Designing an antibody Fv against a DUF2442 domain-containing protein

The target is a DUF2442 domain-containing protein from unclassified Gammaproteobacteria: MIAKVQDLKISASHEGIAEVLLTIKHDNGGLTQVPLDYFAITSLMESCQVESIEGIVGTEWDKVRDAIESSHNR

The starting binder is an antibody Fv: VH: QVQLVQSGAEVKKPGASVKVSCKASGYTFTRYNISWVRQAPGQGLEWMGVIWYGGVTQYAQKLQGRVTMTTDTSTSTAYMELRSLRSDDTAVYYCARFGWFDSPVWGQGTTVTVSS VL: DIQMTQSPSSLSASVGDRVTITCRASEDVSIDLSWYQQKPGKAPKLLIYAASKLATGVPSRFSGSGSGTDFTLTISSLQPEDFATYYCQQLFPLFTFGQGTKLEIK

Computed backbone of the complex, before any changes:
């Protein structure tokens, strides 16, 4: 029952780096939005073993959180 | 040295607005979120909302419509504005940088007093 | 918003006692749960992160356990400096707090 990525939206980058806005769906149907910078999205794609950003849909929150935290070391 | 330094105490009348600043130093401001947390006298910690890099915000449901959080990346400063103040908005207001696996960083707190 | 409910709201204990405080989340929050200590006039201090990991510089008498919805903070041998209010906080991915547990030293 952990929250999962329901959707994503790629937005215009302000320094030539794409940003991705994830929509996280909670068990109760609530939605929260979490932005990822380049470093976080790269870490998340690596951990999900996907080559396109759309492959992140359905990913559990744990992987998103780990990607955010690991990206702070880059 | 990671640091969050907040603006000074405020005294306001009911119906007014308050805007508290939170200046960050010692880290890459644009890579982290900032939350705002308040604590009324003798009460617990109340999370008010978060602003992420890029300006994405999420507010506590009870404050929706009354609060606005912004950042100025050129000065590494976050702002929280609370409108239509009531006496039960009297509290110490903190900014904080939260993470999942290591130390949060808290500002020193800003006392806001709402009285007639 | 996720509701975080702590129990008890307050308790009194003696130096040397084992103290247990619980926190229940209204949804499964995985391990994304922190514990804080707060003394009057001070900002909260992190004790435990990721449900069970001891924060840097925190004495080993503090421990945390749990996952999902039920979490526990334990102080194995209470010291005089441990009187404070304790809060749990979920980080899933928002950051709401429990109502607090006031620990008084007798």
């Amino acid at each position: 029952m952990i929250a999962k990525v329901q959707d994503l939206k790629i937005s215009a980058s302000h320094e030539g780096i794409a940003e991705v806005l994830l929509t996280i769906k909670h068990d109760n149907g609530g939605l929260t939005q979490v932005p990822l910078d380049y470093f976080a999205i790269t870490s998340l794609m690596e951990s999900c073993q996907v080559e396109s950003i759309e492959g992140i849909v359905g990913t559990e929150w744990d992987k998103v959180r780990d990607a955010i935290e690991s990206s702070h070391n880059r | 040295q990671v640091q969050l330094v907040q603006s000074g105490a405020e005294v306001k009348k009911p119906g007014a607005s308050v805007k508290v600043s939170c200046k960050a130093s010692g880290y890459t401001f644009t890579r982290y979120n900032i939350s705002w947390v308040r604590q009324a006298p003798g009460q617990g910690l109340e999370w008010m909302g978060v602003i992420w890099y890029g300006g994405v915000t999420q507010y506590a449901q009870k404050l929706q419509g009354r609060v606005t959080m912004t950042t100025d990346t050129s000065t590494s400063t976050a702002y929280m504005e609370l409108r239509s103040l009531r006496s039960d908005d009297t509290a110490v207001y903190y900014c904080a940088r939260f993470g999942w696996f290591d130390s949060p960083v808290w500002g020193q707190g800003t006392t806001v007093t709402v009285s007639s | 918003d996720i509701q975080m409910t702590q129990s008890p709201s307050s308790l009194s204990a003696s130096v040397g006692d084992r103290v247990t405080i619980t926190c229940r989340a209204s949804e499964d929050v995985s391990i994304d749960l922190s514990w804080y200590q707060q003394k009057p006039g001070k900002a909260p201090k992190l004790l435990i992160y990721a449900a069970s990991k001891l924060a840097t510089g925190v004495p080993s008498r503090f421990s945390g356990s749990g996952s999902g919805t039920d979490f526990t903070l334990t102080i194995s041998s209470l010291q005089p400096e441990d009187f404070a209010t304790y809060y749990c906080q979920q980080l899933f991915p928002l950051f709401t707090f429990g109502q607090g547990t006031k620990l008084e030293i007798k």

Binder residues are marked HC (heavy chain) or LC (light chain), and numbering is sequential along each chain. Structures and effects on binding are all computed, and none is measured.

The site spans strands and helices. On the strand side, the second HC loop lays HC Trp52, Tyr53, Val56 and Gln58 along target Thr32 to Asp37. On the helical side, HC Trp100 and Phe101 cover target Arg65 and Glu69, while HC Arg31 reaches target Phe39 and Ser71. The third LC loop touches both regions, around target Thr32 and Trp61. Each trial modifies the best design so far, called the parent.

What happens with LC Pro93Ile? Predicted binding is far weaker. The proline nestles against target Thr32, Val34 and Trp61, whereas the isoleucine variant cannot be placed reliably. Proline restricts the backbone, so its ring may hold this loop in a shape that fits.

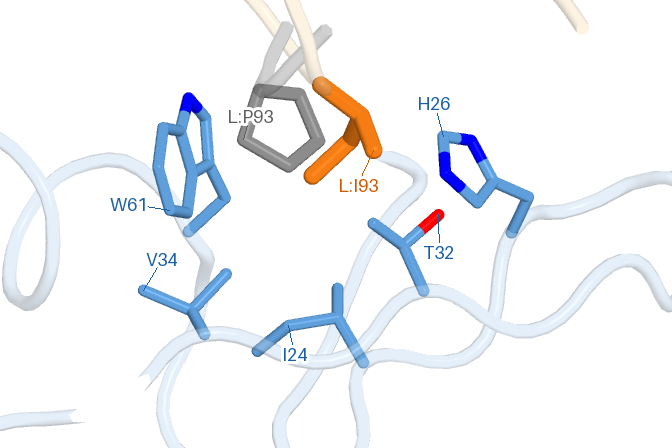
LC Pro93Ile near target Thr32, Val34 and Trp61, with the old side chain gray, the new one orange and target residues blue. Dashes in these pictures mark polar contacts in a single prediction; the text goes by what most predictions agree on, which may be fewer bonds.

How do HC Arg31Tyr and LC Asp32Thr fare together? They are expected to hurt badly. In the parent, HC Arg31 forms a salt bridge with target Asp37, and LC Asp32 pairs with target Arg65 and hydrogen bonds to target Trp61. The variant has no dependable pose. Losing these complementary charges is a plausible cause, though the substitutions cannot be judged separately here.

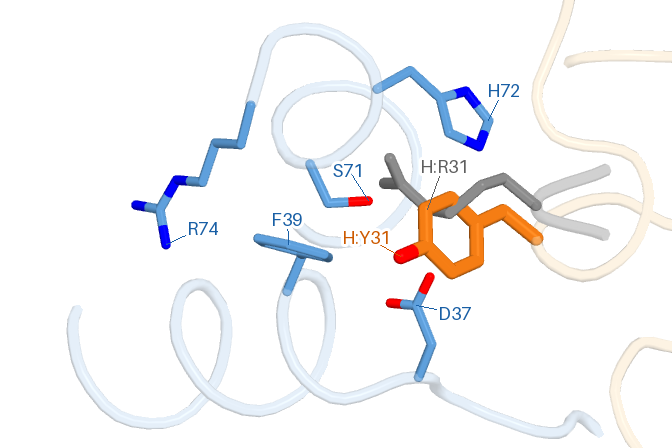
HC Arg31Tyr laid onto the parent's pose, beside target Asp37, Phe39 and Ser71.

What about HC Arg31Leu alone? It is predicted to be strongly deleterious, and its placement is uncertain. Leucine could in principle touch target Phe39, but its side chain cannot reproduce arginine's salt bridge to target Asp37 or hydrogen bonds to target Ser71. That suggests greasy contact alone is insufficient here.

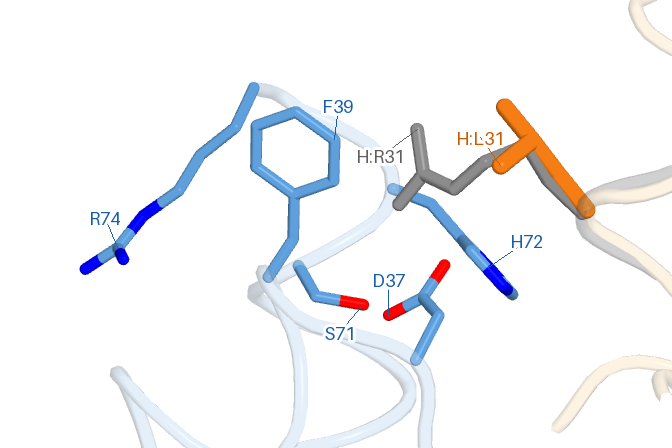
HC Arg31Leu laid onto the parent's pose, beside target Asp37, Phe39 and Ser71.

How does LC Pro93Asp compare with the parent? This variant is expected to be a much weaker binder, with no clear docking arrangement. Besides removing the ring, aspartate would bring a charge next to nonpolar target Val34 and Trp61, where shedding water is probably costly.

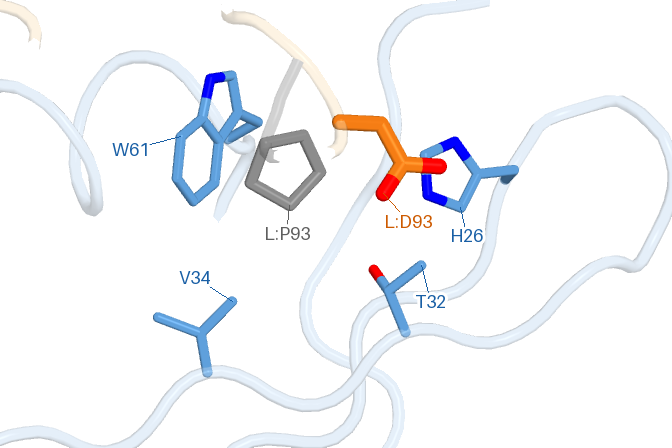
LC Pro93Asp overlaid on the parent's pose, with target Thr32, Val34 and Trp61.

What comes of pairing LC Pro93Leu with LC Leu94Asn? The pair is predicted to diminish binding. The new leucine keeps target Thr32 and Trp61 and reaches Ile24 and His26, but loses Val34. The asparagine gives up LC Leu94's contact with target Thr32, and HC Val56 parts from target Leu21. The added packing apparently does not cover the losses.

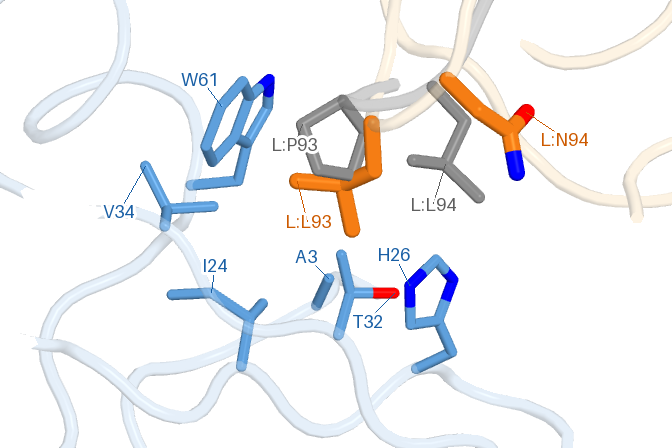
LC Pro93Leu and Leu94Asn among target Ile24, His26, Thr32, Val34 and Trp61.

And HC Phe101Tyr with LC Pro93Val? Predicted binding falls sharply. HC Phe101 lies against target Arg65, Asp66 and Glu69, but without a trustworthy pose the fate of the added hydroxyl is unknown. The result fits the other LC Pro93 replacements, although either substitution could be responsible.

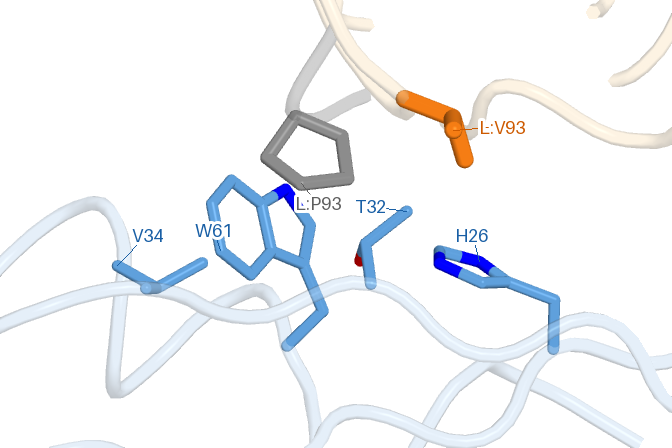
LC Pro93Val with target His26, Thr32, Val34 and Trp61.

What does HC Trp52Gly do? It is expected to hurt. Tryptophan's broad ring covers target Val34 and Pro35, while glycine only grazes target Gln33. The binder shifts, and HC Arg31 gains a salt bridge to target Glu19 but loses its hydrogen bonds to target Ser71 and His72. The ring seems to help position the whole Fv.

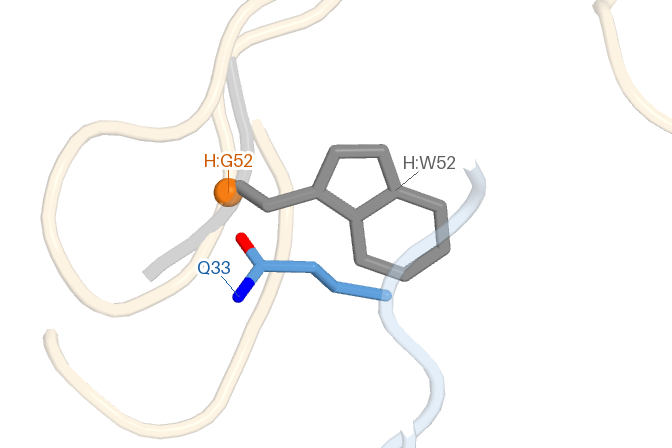
HC Trp52Gly near target Gln33, with the parent laid onto the new pose.

How about HC Tyr53Arg plus LC Asp32Glu? The combination is predicted to be deleterious. HC Tyr53 rests along target Pro35 to Asp37 and hydrogen bonds to the backbone there. Arginine replaces its ring with a flexible, charged chain, while glutamate lengthens the partner of target Arg65. Either could disturb the fit, but the new contacts are too uncertain to say.

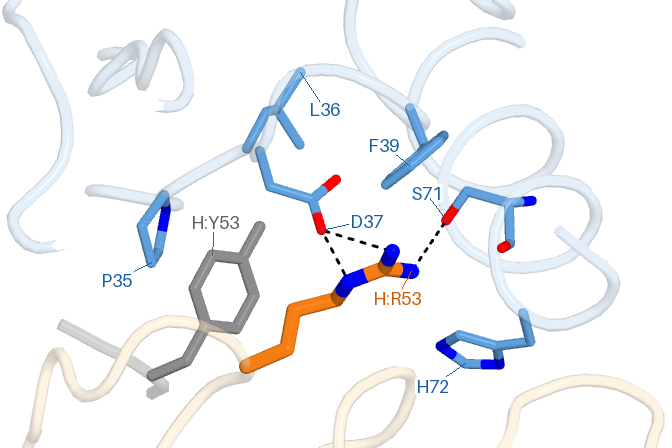
HC Tyr53Arg beside target Pro35, Leu36 and Asp37.

What is the effect of HC Trp52Glu? Predicted binding is much weaker, and no convincing pose emerges. A carboxylate is probably a poor cover for target Val34 and Pro35. Like glycine, it lacks the large nonpolar face that tryptophan offers them.

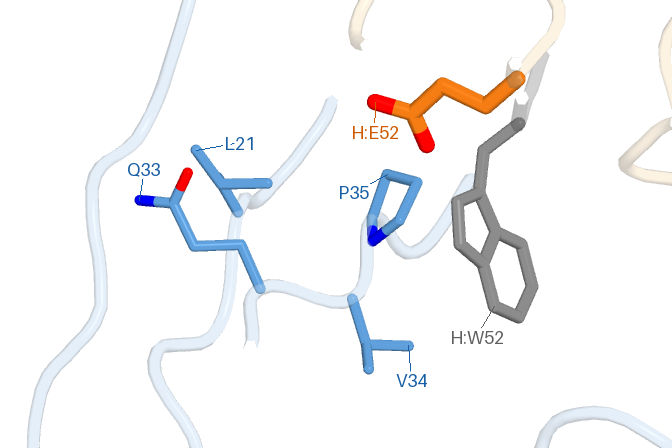
HC Trp52Glu superimposed on the parent's pose, near target Val34 and Pro35.

Where do HC Tyr53Asp and LC Leu94Phe lead? Together they are predicted to diminish binding greatly, leaving the binder's position unresolved. Aspartate would put a negative charge near target Asp37, and phenylalanine would add bulk at target Thr32. Repulsion and crowding are both possible explanations.

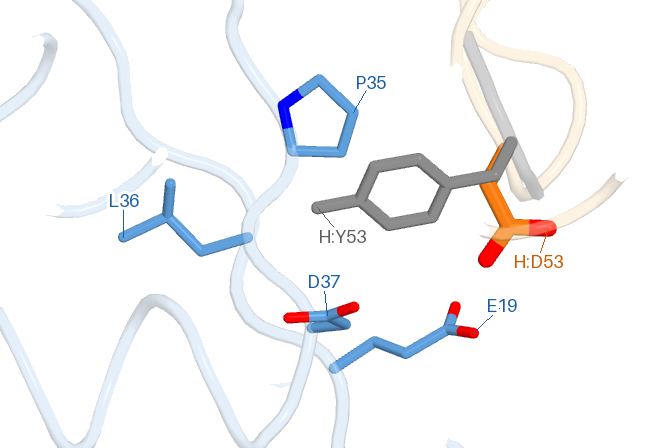
HC Tyr53Asp laid onto the parent's pose, with target Glu19, Pro35 and Asp37.

What follows from LC Leu91Ala? It is expected to hurt severely. The leucine only brushes target Trp61, and the variant cannot be docked with confidence, so contacts do not explain the loss. Perhaps this side chain supports the binder's own loops.

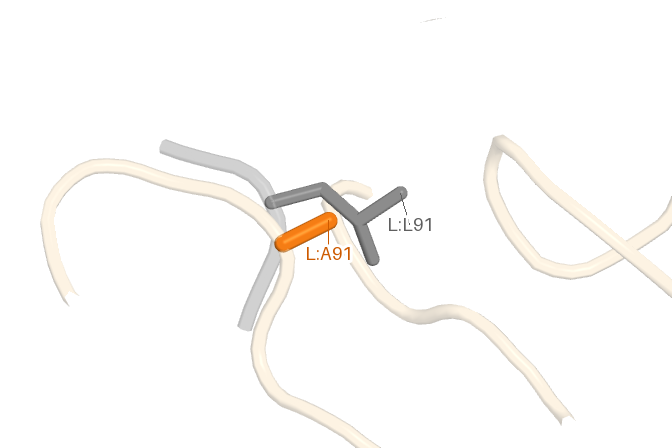
LC Leu91Ala, with no target residue close enough to be drawn.

What happens when HC Gln58Asn joins HC Gly99Ser? The pair is predicted to be beneficial. The shorter asparagine keeps the hydrogen bond to target Gln33's backbone while giving up packing against target Thr32 and Gln33. Serine, like glycine, makes only glancing contact with target Glu69, but the nearby HC Phe101 backbone gains a hydrogen bond to that glutamate. LC Phe92 loses contact with target His26. A better-seated third HC loop may explain the gain, though neither substitution can take sole credit. Both are carried forward in the new parent.

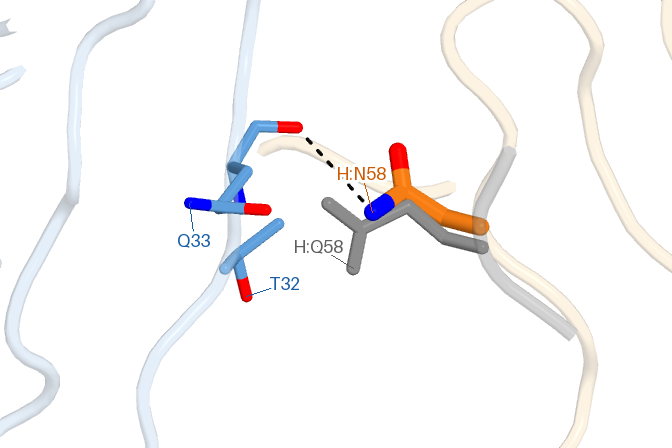
HC Gln58Asn alongside target Thr32 and Gln33.

How does this parent respond to HC Tyr32Thr and HC Trp52Met? Predicted binding is far weaker. Threonine loses tyrosine's contact with target His72, and methionine meets target Leu31 to Gln33 instead of Val34 and Pro35. In the shifted pose, HC Phe101 gains target Ile68 and His72, but HC Arg31 loses target Asp37 and Phe39. As with HC Trp52Gly, removing aromatic surface accompanies a rearranged interface.

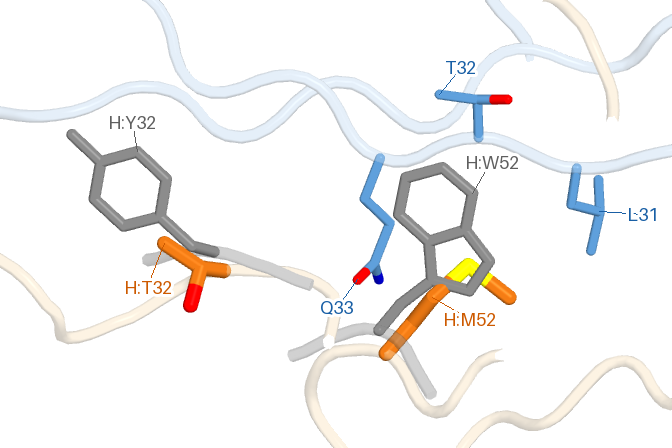
HC Trp52Met and Tyr32Thr with target Leu31, Thr32 and Gln33, the parent laid onto the new pose.

What does LC Phe92His bring? It is predicted to boost binding. Histidine retains phenylalanine's contacts with target Ile2 and Trp61, and replaces packing against target Ala3 with a hydrogen bond to its backbone. A polar ring likely suits this mix of nonpolar side chains and accessible backbone. Nearby, LC Glu27 trades target His26 for packing against Asn28, LC Asp28 reaches target Ile2, and LC Asp32 loses its hydrogen bond to target Trp61. This variant becomes the parent.

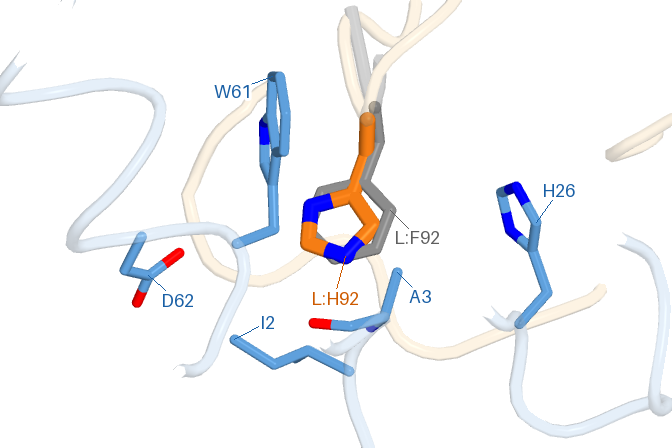
LC Phe92His beside target Ile2, Ala3 and Trp61.

How does LC Pro93Ile behave next to that histidine? Again it is predicted to be strongly deleterious. This time the isoleucine has a defined place, touching target Ala3, Ile24, His26, Thr32 and Trp61. However, proline's contact with target Val34 disappears, as does the HC Phe101 hydrogen bond to target Glu69. Broader packing appears to be no substitute for proline's geometry.

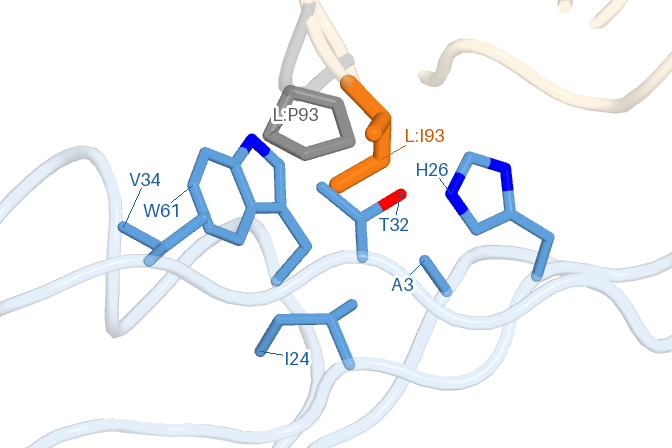
LC Pro93Ile among target Ala3, Ile24, His26, Thr32 and Trp61.

What about HC Trp100Arg? The result is expected to be a far weaker binder, with no reliable pose. Tryptophan lies across target Trp61, Arg65 and Glu69. Arginine might pair with the glutamate, but it would also face another arginine, and it probably cannot replace the ring's packing.

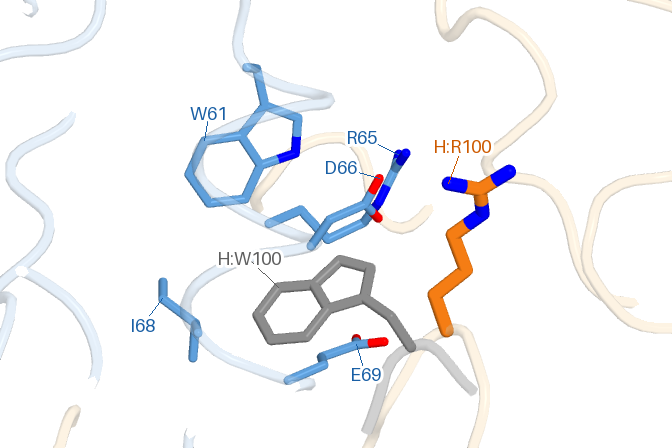
HC Trp100Arg near target Trp61, Arg65 and Glu69.

How does LC Glu27Met fare? It is predicted to be about neutral, so the parent stays. Methionine keeps contact with target Asn28 but loses glutamate's hydrogen bond to it, while HC Trp100 picks up target Ile68. Either that bond contributes little or the changes offset each other.

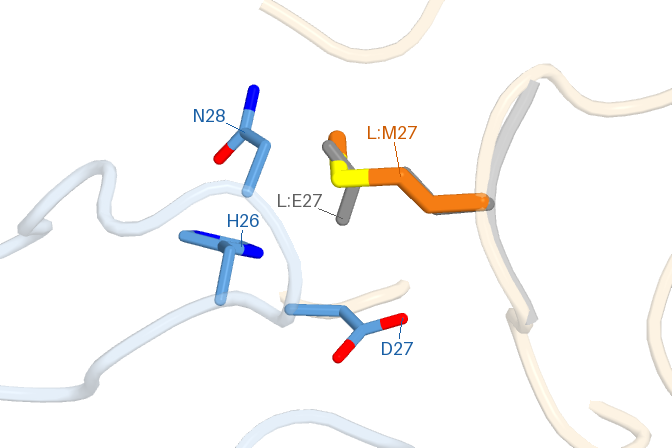
LC Glu27Met beside target His26, Asp27 and Asn28.

The best design carries HC Gln58Asn, HC Gly99Ser and LC Phe92His, and its predicted binding is far stronger than that of the starting Fv: VH: QVQLVQSGAEVKKPGASVKVSCKASGYTFTRYNISWVRQAPGQGLEWMGVIWYGGVTNYAQKLQGRVTMTTDTSTSTAYMELRSLRSDDTAVYYCARFSWFDSPVWGQGTTVTVSS VL: DIQMTQSPSSLSASVGDRVTITCRASEDVSIDLSWYQQKPGKAPKLLIYAASKLATGVPSRFSGSGSGTDFTLTISSLQPEDFATYYCQQLHPLFTFGQGTKLEIK

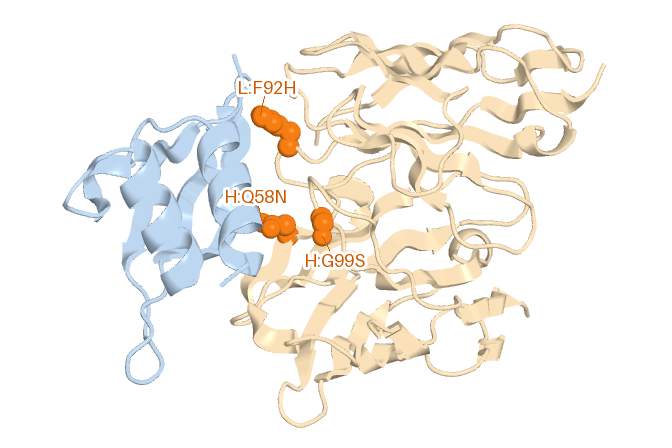
The final complex, with the target pale blue, the binder pale orange and side chains that differ from the start as orange spheres.

Against this target, the predictions favor large aromatic side chains at HC 52, over target Val34 and Pro35, and at HC 100, across target Trp61, Arg65 and Glu69. They favor arginine at HC 31 for target Asp37 and Ser71. In the third LC loop, they prefer Leu91 and Pro93 flanking a histidine that can both pack and hydrogen bond to the target backbone. HC Asn58 and Ser99 are favored as a pair. Keeping HC Tyr32, Tyr53 and Phe101 and LC Asp32 and Leu94 is prudent, though these are tested only in combinations, while LC 27 tolerates methionine. The changes to avoid are replacing LC Pro93, trimming LC Leu91, removing either contacting tryptophan or the charge of HC Arg31, and putting acidic groups against the nonpolar strand surface.